Mutating a nanobody against a Paracoccus HTH domain-containing protein

The target was an HTH domain-containing protein from Paracoccus, possibly just one domain of it: MPYEPNGPGWKRGATSADAAAKIAPRAETLRQMALDALRAAGEPMTADEIAARLRMDRLSIRPRISELKSAGRVVDSGQRGKTQAGKNAVRWRIAGAGGANHG

The starting binder was a nanobody (VHH) of 125 residues: EVQLVESGGGLVQPGGSLRLSCAASGVTLSSYRAGWFRQAPGKGREFVATHLRSSDGSRTNYADSVKGRFTISRDNAGNSVYLQMNSLRAEDTAVYYCLFWSSSSGNPRDPNFYWGQGTQVTVSS

A model of the two together, with the target as the first chain:
């Protein structure tokens, strides 16, 4: 079953852990790629703009942005852009980019 | 001009082995993270493996479906990345794509996400 972006909760337990382990390397890789896209762009982007830059399906990237937000890795930049469908969307920036290492 | 050229795909029997290569030109691989994705007919593009840079500790990561069977490796001097595929199964049949990307080291405005054209792997008896 695909992960639903509007349902942020996910089950915990042995069976759920096994399913998460099968999906976790993909999700972790996509989260890293999304962060790298934001770094490479040097400007905030919507989830759909990130997906376009990565040449990946937006439904694969949108949940990764939600996860990054929940983990405090990206924040609302205050800028707005458009989804693929033309609706207003947050442009995300990396939170505290680099911390003690800004370069 | 950046160009990624995959090779090494083909037809192989179950249990067999193939080695995929991805040679880069127009870019210095040591500055890039590398990976392999695959796409089977009627499915989306699926993560297979990544090999980070030496500055990232040269870490590798694998999809669970390929762990213990596939090995990604990097040859910075030859500007190439490889995927050794052993114990191949029918479900490994797909077009395999290499990917190079950078986390903005040096030039954050450079759109450094490059995909290869793909190489077909078919596992069939």
């Amino acid at each position: 079953m695909p992960y639903e972006p509007n349902g942020p909760g996910w089950k915990r337990g042995a069976t759920s852990a096994d399913a998460a382990a099968k999906i976790a390397p993909r999700a972790e890789t996509l989260r890293q790629m999304a962060l790298d896209a934001l770094r490479a762009a040097g400007e905030p982007m919507t989830a759909d703009e990130i997906a376009a830059r990565l040449r990946m399906d937006r439904l694969s990237i949108r949940p990764r942005i939600s996860e990054l937000k929940s983990a405090g890795r990206v924040v609302d930049s205050g800028q707005r852009g458009k989804t693929q469908a033309g609706k207003n969307a947050v442009r995300w920036r990396i939170a505290g980019a680099g911390g003690a290492n800004h370069g | 001009e950046v160009q990624l050229v995959e090779s090494g795909g083909g037809l192989v029997q179950p249990g067999g082995s193939l080695r995929l290569s991805c040679a880069a030109s127009g870019v210095t691989l040591s500055s890039y993270r590398a990976g392999w994705f695959r796409q089977a007919p009627g499915k989306g593009r699926e993560f297979v493996a990544t090999h980070l840079r030496s500055s990232d500790g040269s870490r590798t990561n694998y999809a669970d479906s390929v762990k213990g069977r596939f090995t990604i490796s990097r040859d910075n001097a030859g500007n190439s990345v490889y995927l050794q595929m052993n114990s191949l199964r029918a479900e490994d049949t797909a077009v395999y794509y290499c990917l190079f990307w950078s986390s903005s080291s040096g030039n954050p405005r450079d759109p450094n996400f490059y995909w290869g054209q793909g190489t077909q792997v078919t596992v069939s008896s």

The site was largely helical, taking in target residues A21, K22, P25, R26, E28, T29, L30, Q32, M33, D36, A37, A40 and L54, with R55 and M56 in a loop. Residues are numbered sequentially along each chain, not by an antibody scheme. All structures and binding outcomes here came from a prediction model, and none was measured. Each mutant was built on, and compared with, the best design so far, the baseline. The first baseline was the starting nanobody, which the model could not place on the target with confidence.

The first mutant combined S103L, P108Q and R109K in the binder's CDR3, and it underperformed in silico. Neither it nor its parent had a dependable pose, so no contact could explain the difference.

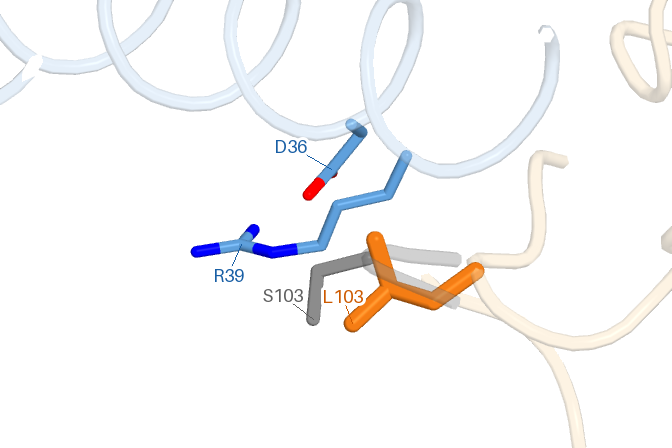
Binder mutation S103L near target D36 and R39, with the old side chain in gray, the new one in orange and target residues in blue. Only one of the repeated predictions is pictured each time, with dashes for its possible hydrogen bonds; some don't hold up in repeat predictions, and the text doesn't count them.

S102G, also in CDR3, was predicted to be advantageous. The binder now settled into a definite pose, with G102 just grazing target D36. So light a contact is unlikely to explain the gain. More probably, removing the side chain made room beside the helix or let the loop adopt a backbone shape that glycine reaches more easily. This mutant became the baseline.

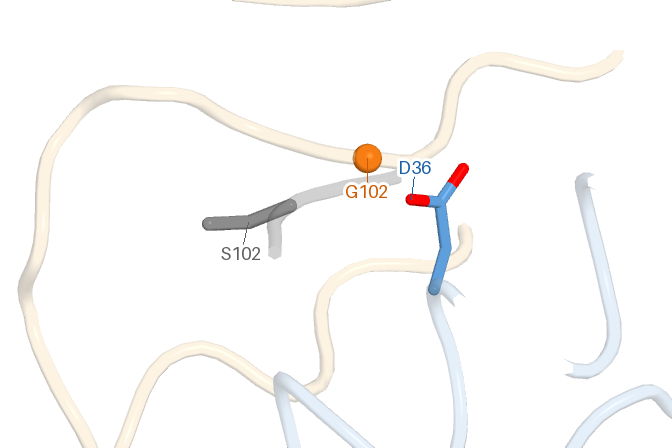
Binder mutation S102G beside target D36.

T50L in CDR2, with L99A and P108G in CDR3, gave a far poorer predicted binder. In the baseline, binder L99 had packed against target M33, while T50 brushed target T29 and P108 brushed target A40. The mutant could no longer be placed reliably. Alanine would cover less of the methionine, leucine might crowd the threonine, and glycine would loosen the loop, but these effects could not be separated.

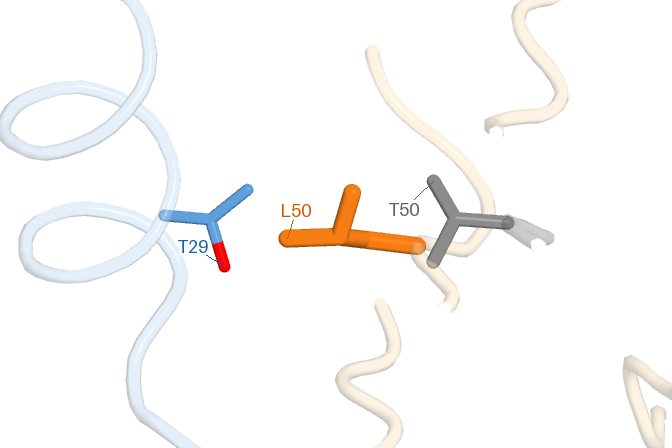
Binder mutation T50L beside target T29.

With N112Y alone in CDR3, the nanobody was expected to be a weaker binder. Its asparagine had rested against target A40, and with tyrosine there the pose became uncertain. An alanine on a helix lets a neighbor come close, and the much larger ring may not have fitted that spacing.

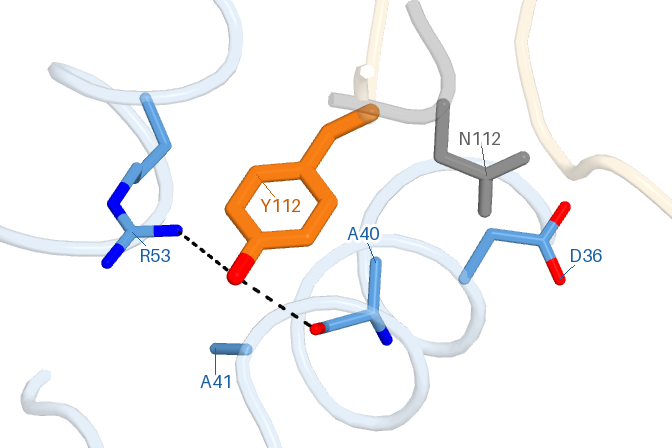
Binder mutation N112Y with target D36, A40, A41 and R53.

The mutant carrying T50P and R59V in CDR2 and F113S in CDR3 was inferior by the score, and by a wide margin. Binder F113 had lain across target M33, D36, A37 and L54, a mostly nonpolar patch that a serine could hardly cover. Binder R59 had formed a salt bridge with target D18, which valine cannot do, and proline, replacing the threonine near target T29, could have distorted the strand. Any of these might have cost the mutant its defined pose.

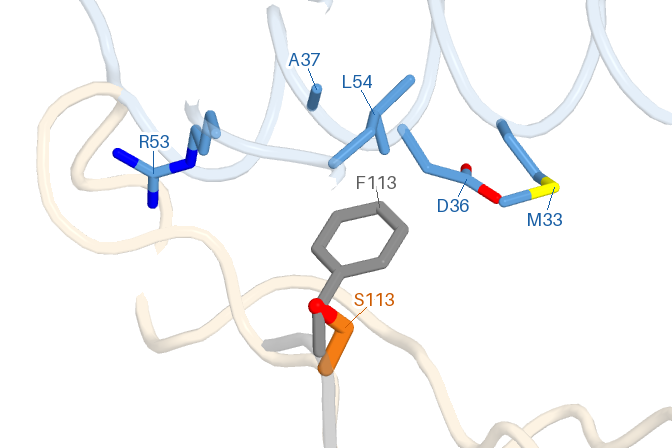
Binder mutation F113S, laid onto the earlier design's pose, with target M33, D36, A37, R53 and L54.

R33E in CDR1, L52P in CDR2 and F113Y in CDR3 were together predicted to be severely damaging. No credible pose remained. Binder R33 had been salt-bridged to target D36, so glutamate would set acid against acid. Proline replaced a leucine that had lightly touched target Q32, and tyrosine brought a hydroxyl to the nonpolar patch around target M33. With three plausible liabilities, none could be singled out.

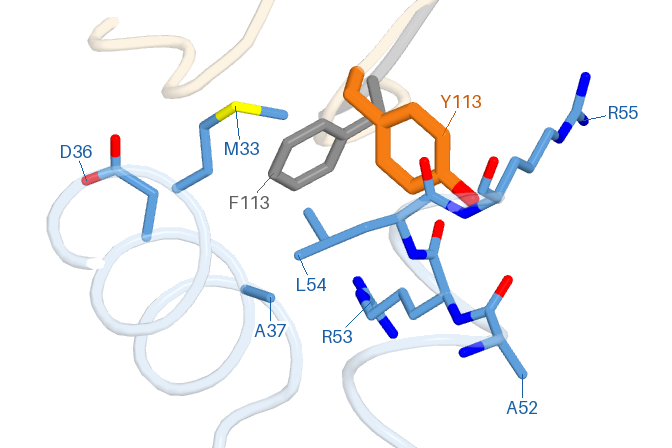
Binder mutation F113Y, laid onto the earlier design's pose, with target residues including M33, D36, A37 and L54.

Pairing R59D in CDR2 with G102A in CDR3 made a poorer predicted binder. Aspartate would repel target D18, the former partner of binder R59, and alanine put a side chain back where glycine had skimmed target D36. The pose was again uncertain, and either mutation could have been responsible.

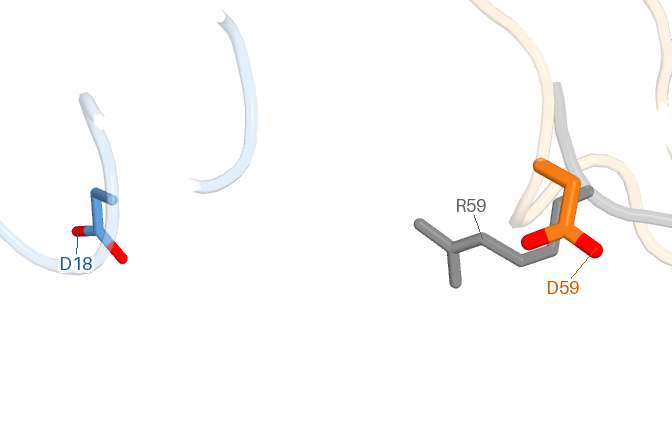
Binder mutation R59D beside target D18.

The CDR3 pair L99K and P111A underperformed badly in silico. Binder L99 had packed on target M33, whereas P111 had only fleeting contact with target R53, and the mutant had no reliable placement. Burying a charge against methionine seemed the likelier problem, although losing the proline could also have relaxed the loop.

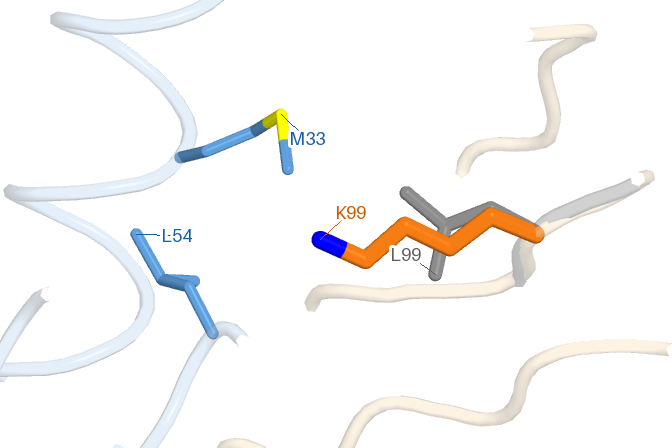
Binder mutation L99K, laid onto the earlier design's pose, with target M33 and L54.

D110S in CDR3 was predicted to be tolerated, with essentially no change. Neither residue made a lasting contact with the target, suggesting that the charge mattered little here. Binder framework residue N61 picked up packing on target P25, without evident benefit. The baseline still carried only S102G.

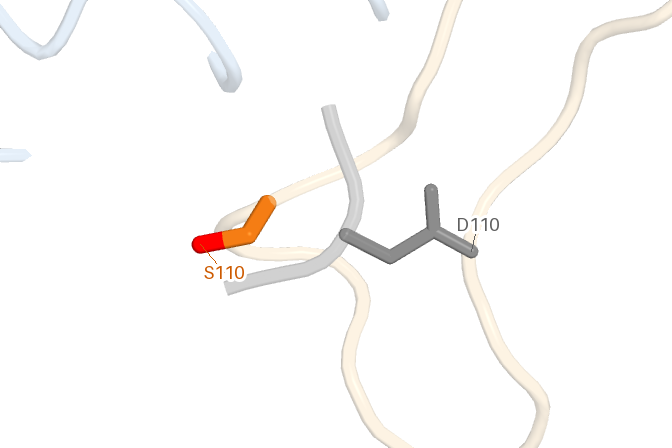
Binder mutation D110S, with the old binder laid onto the new pose and no target residue close enough to draw.

T50V and S55E in CDR2, together with D110G in CDR3, outperformed the baseline in silico. Valine touched target T29 as lightly as threonine had, and binder positions 55 and 110 stayed clear of the target before and after. The one new feature, binder R45 approaching the like-charged target R55, looked unfavorable, so the contacts did not explain the gain. Valine keeps threonine's branched shape with a methyl in place of the hydroxyl, which may suit a sheltered position, but it was not tested alone. All three mutations were carried forward.

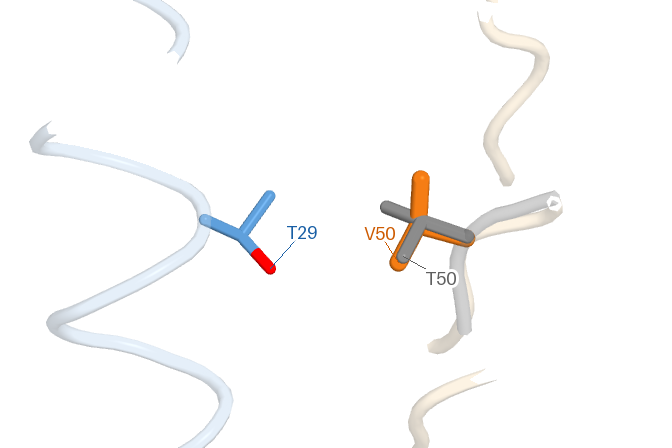
Binder mutation T50V beside target T29.

Adding R33H in CDR1 and L52F in CDR2 produced a better predicted binder. Binder L52 had by then no stable contact, whereas phenylalanine packed on target Q32, whose long side chain offers a surface for a ring. Histidine gave up the salt bridge to target D36 and kept only a glancing contact. Around target T29, binder V50 now packed properly and N61 made a hydrogen bond, while W101 lost its packing there. Binder R59 also lost its salt bridge to target D18. Closer fit along the helix apparently outweighed two ion pairs, which often contribute little when exposed to water. Both mutations entered the baseline.

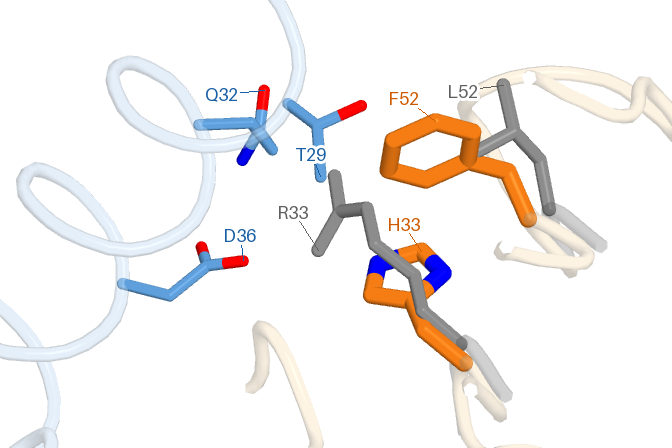
Binder mutations R33H and L52F with target T29, Q32 and D36.

D56R in CDR2 was neither superior nor inferior by the score. Neither side chain engaged the target consistently, which probably explains why a full charge reversal went unnoticed. It was not kept.

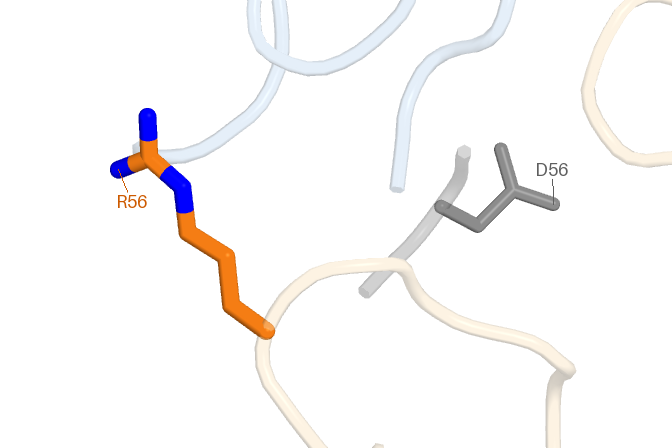
Binder mutation D56R, with the old binder laid onto the new pose and no target residue within drawing range.

D56R was then combined with Y32A in CDR1 and P111T in CDR3, and the mutant performed about like the baseline in silico. Binder positions 32 and 56 remained out of contact, and T111 added only a faint touch on target A40. These positions appeared peripheral, and the baseline stood.

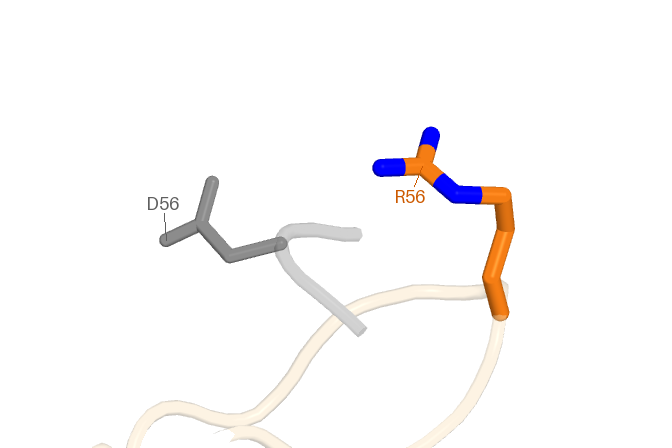
Binder mutation D56R in the triple mutant, with the old binder laid onto the new pose and no target residue near enough to draw.

G102F in CDR3 was expected to give a weaker binder. For all its bulk, the phenylalanine made no more than the marginal contact with target D36 that glycine had. Since glycine had now beaten both serine and phenylalanine in single mutations, the position seemed to favor having no side chain, perhaps for the sake of the loop's shape.

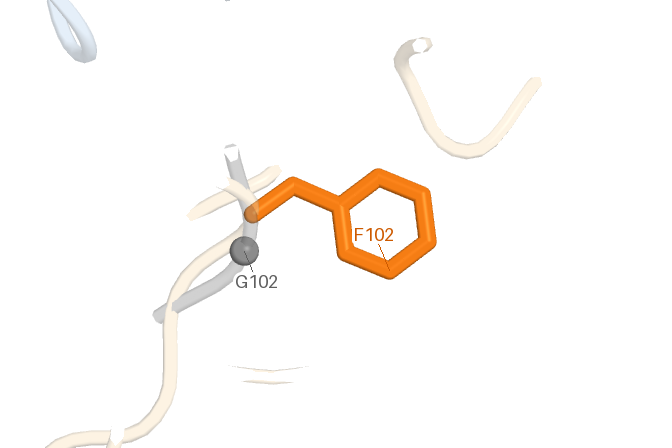
Binder mutation G102F, with no target residue close enough to draw.

F52Q in CDR2, with S103R and N112K in CDR3, was predicted to be tolerated, leaving the outcome about level. The pose shifted, however. Glutamine only skimmed target Q32, R103 stayed out of contact as serine had, and K112 lost the asparagine's slight contacts with target D36 and A40. The hydrogen bonds from binder N61 to target T29 and binder W101 to target D36 disappeared. In exchange, binder R45, W101 and P111 packed on target M56, T29 and D36, respectively. Gains and losses seemed to cancel, and the mutations were not kept.

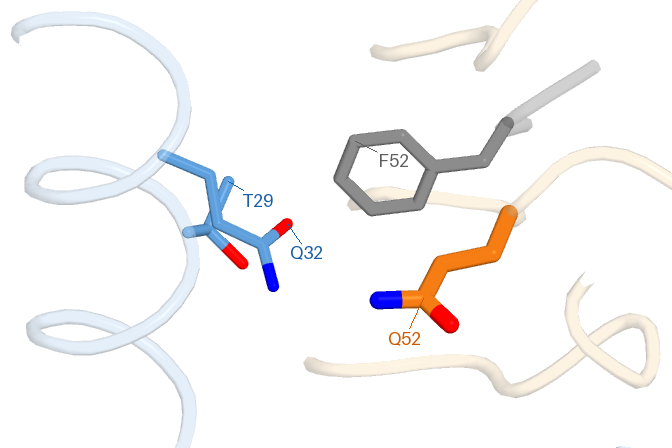
Binder mutation F52Q with target T29 and Q32.

V50L in CDR2 plus P111S in CDR3 proved far inferior by the score. Binder V50 had packed on target T29, P111 had no regular partner, and the mutant lost its well-defined pose. Threonine at binder position 111 had been tolerated, and both mutants with leucine at position 50 had fared very poorly, so crowding by leucine was the likelier cause, though it was never isolated.

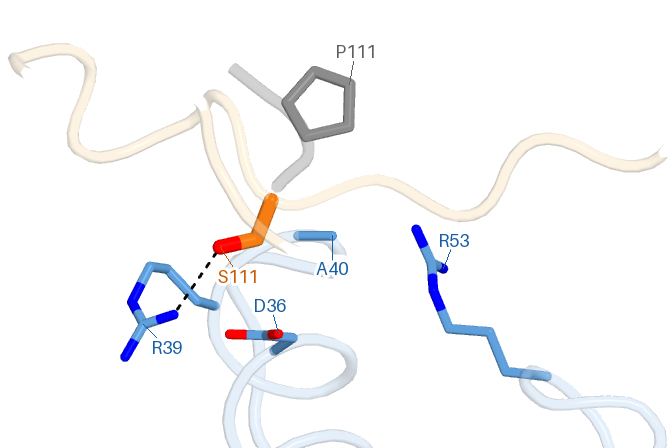
Binder mutation P111S with target D36, R39, A40 and R53.

F52I in CDR2 and F113W in CDR3 yielded a much poorer predicted binder. Isoleucine lost the packing on target Q32, while tryptophan met the same target M33, D36, A37 and L54 as phenylalanine had. The lost contact was the visible difference, but weakening it had been tolerated in the F52Q mutant, so a poor fit of the larger ring may also have contributed.

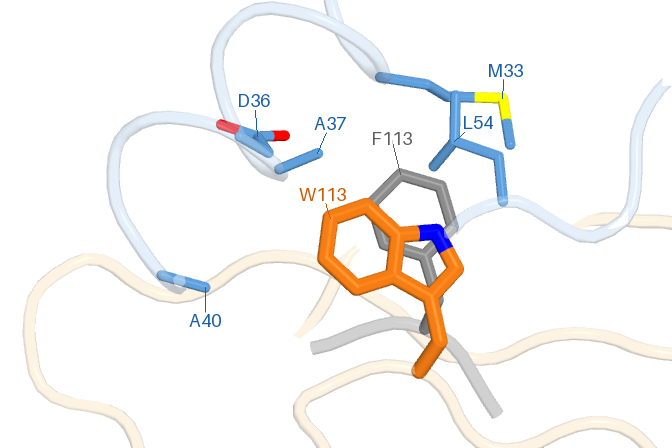
Binder mutation F113W with target M33, D36, A37, A40 and L54.

The best design overall carried R33H, T50V, L52F, S55E, S102G and D110G. It was a far better predicted binder than the start, although its modelled interface was only moderately confident. Its sequence was: EVQLVESGGGLVQPGGSLRLSCAASGVTLSSYHAGWFRQAPGKGREFVAVHFRSEDGSRTNYADSVKGRFTISRDNAGNSVYLQMNSLRAEDTAVYYCLFWGSSSGNPRGPNFYWGQGTQVTVSS

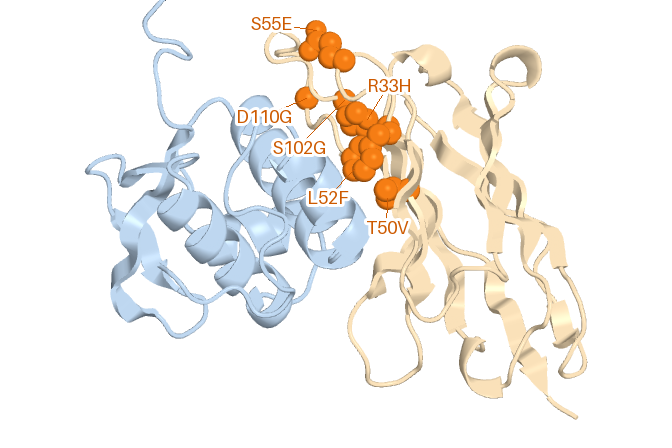
The final complex, with the target in pale blue, the binder in pale orange and side chains that differ from the start as orange spheres.

The predictions favored nonpolar coverage of the helix running through target T29, Q32, M33 and D36. Binder F113 covered target M33, D36, A37 and L54, and every mutant that replaced it fared far worse, though always with other mutations present. Binder W101 packed on target M33 and D36 and hydrogen-bonded to the latter. A small branched valine suited binder position 50 against target T29, and phenylalanine suited position 52 against target Q32, without being indispensable. The framework supplied much of the rest, though it was never mutated: F37 on target M33 and M56, F47 on R26 and T29, W115 on R55, and N61 on P25 with a hydrogen bond to T29. Binder R45 remained close to target R55, an unresolved pairing of like charges.

The predictions also favored keeping glycine at binder position 102 and, less certainly, leucine at 99. They argued against tyrosine at 112 and, from combined mutants only, against leucine at 50, proline at 50 or 52, and acids facing target D18 or D36. Charge at binder positions 56 and 110 made little difference, and the salt bridges to target D18 and D36 could be given up when packing along the helix improved.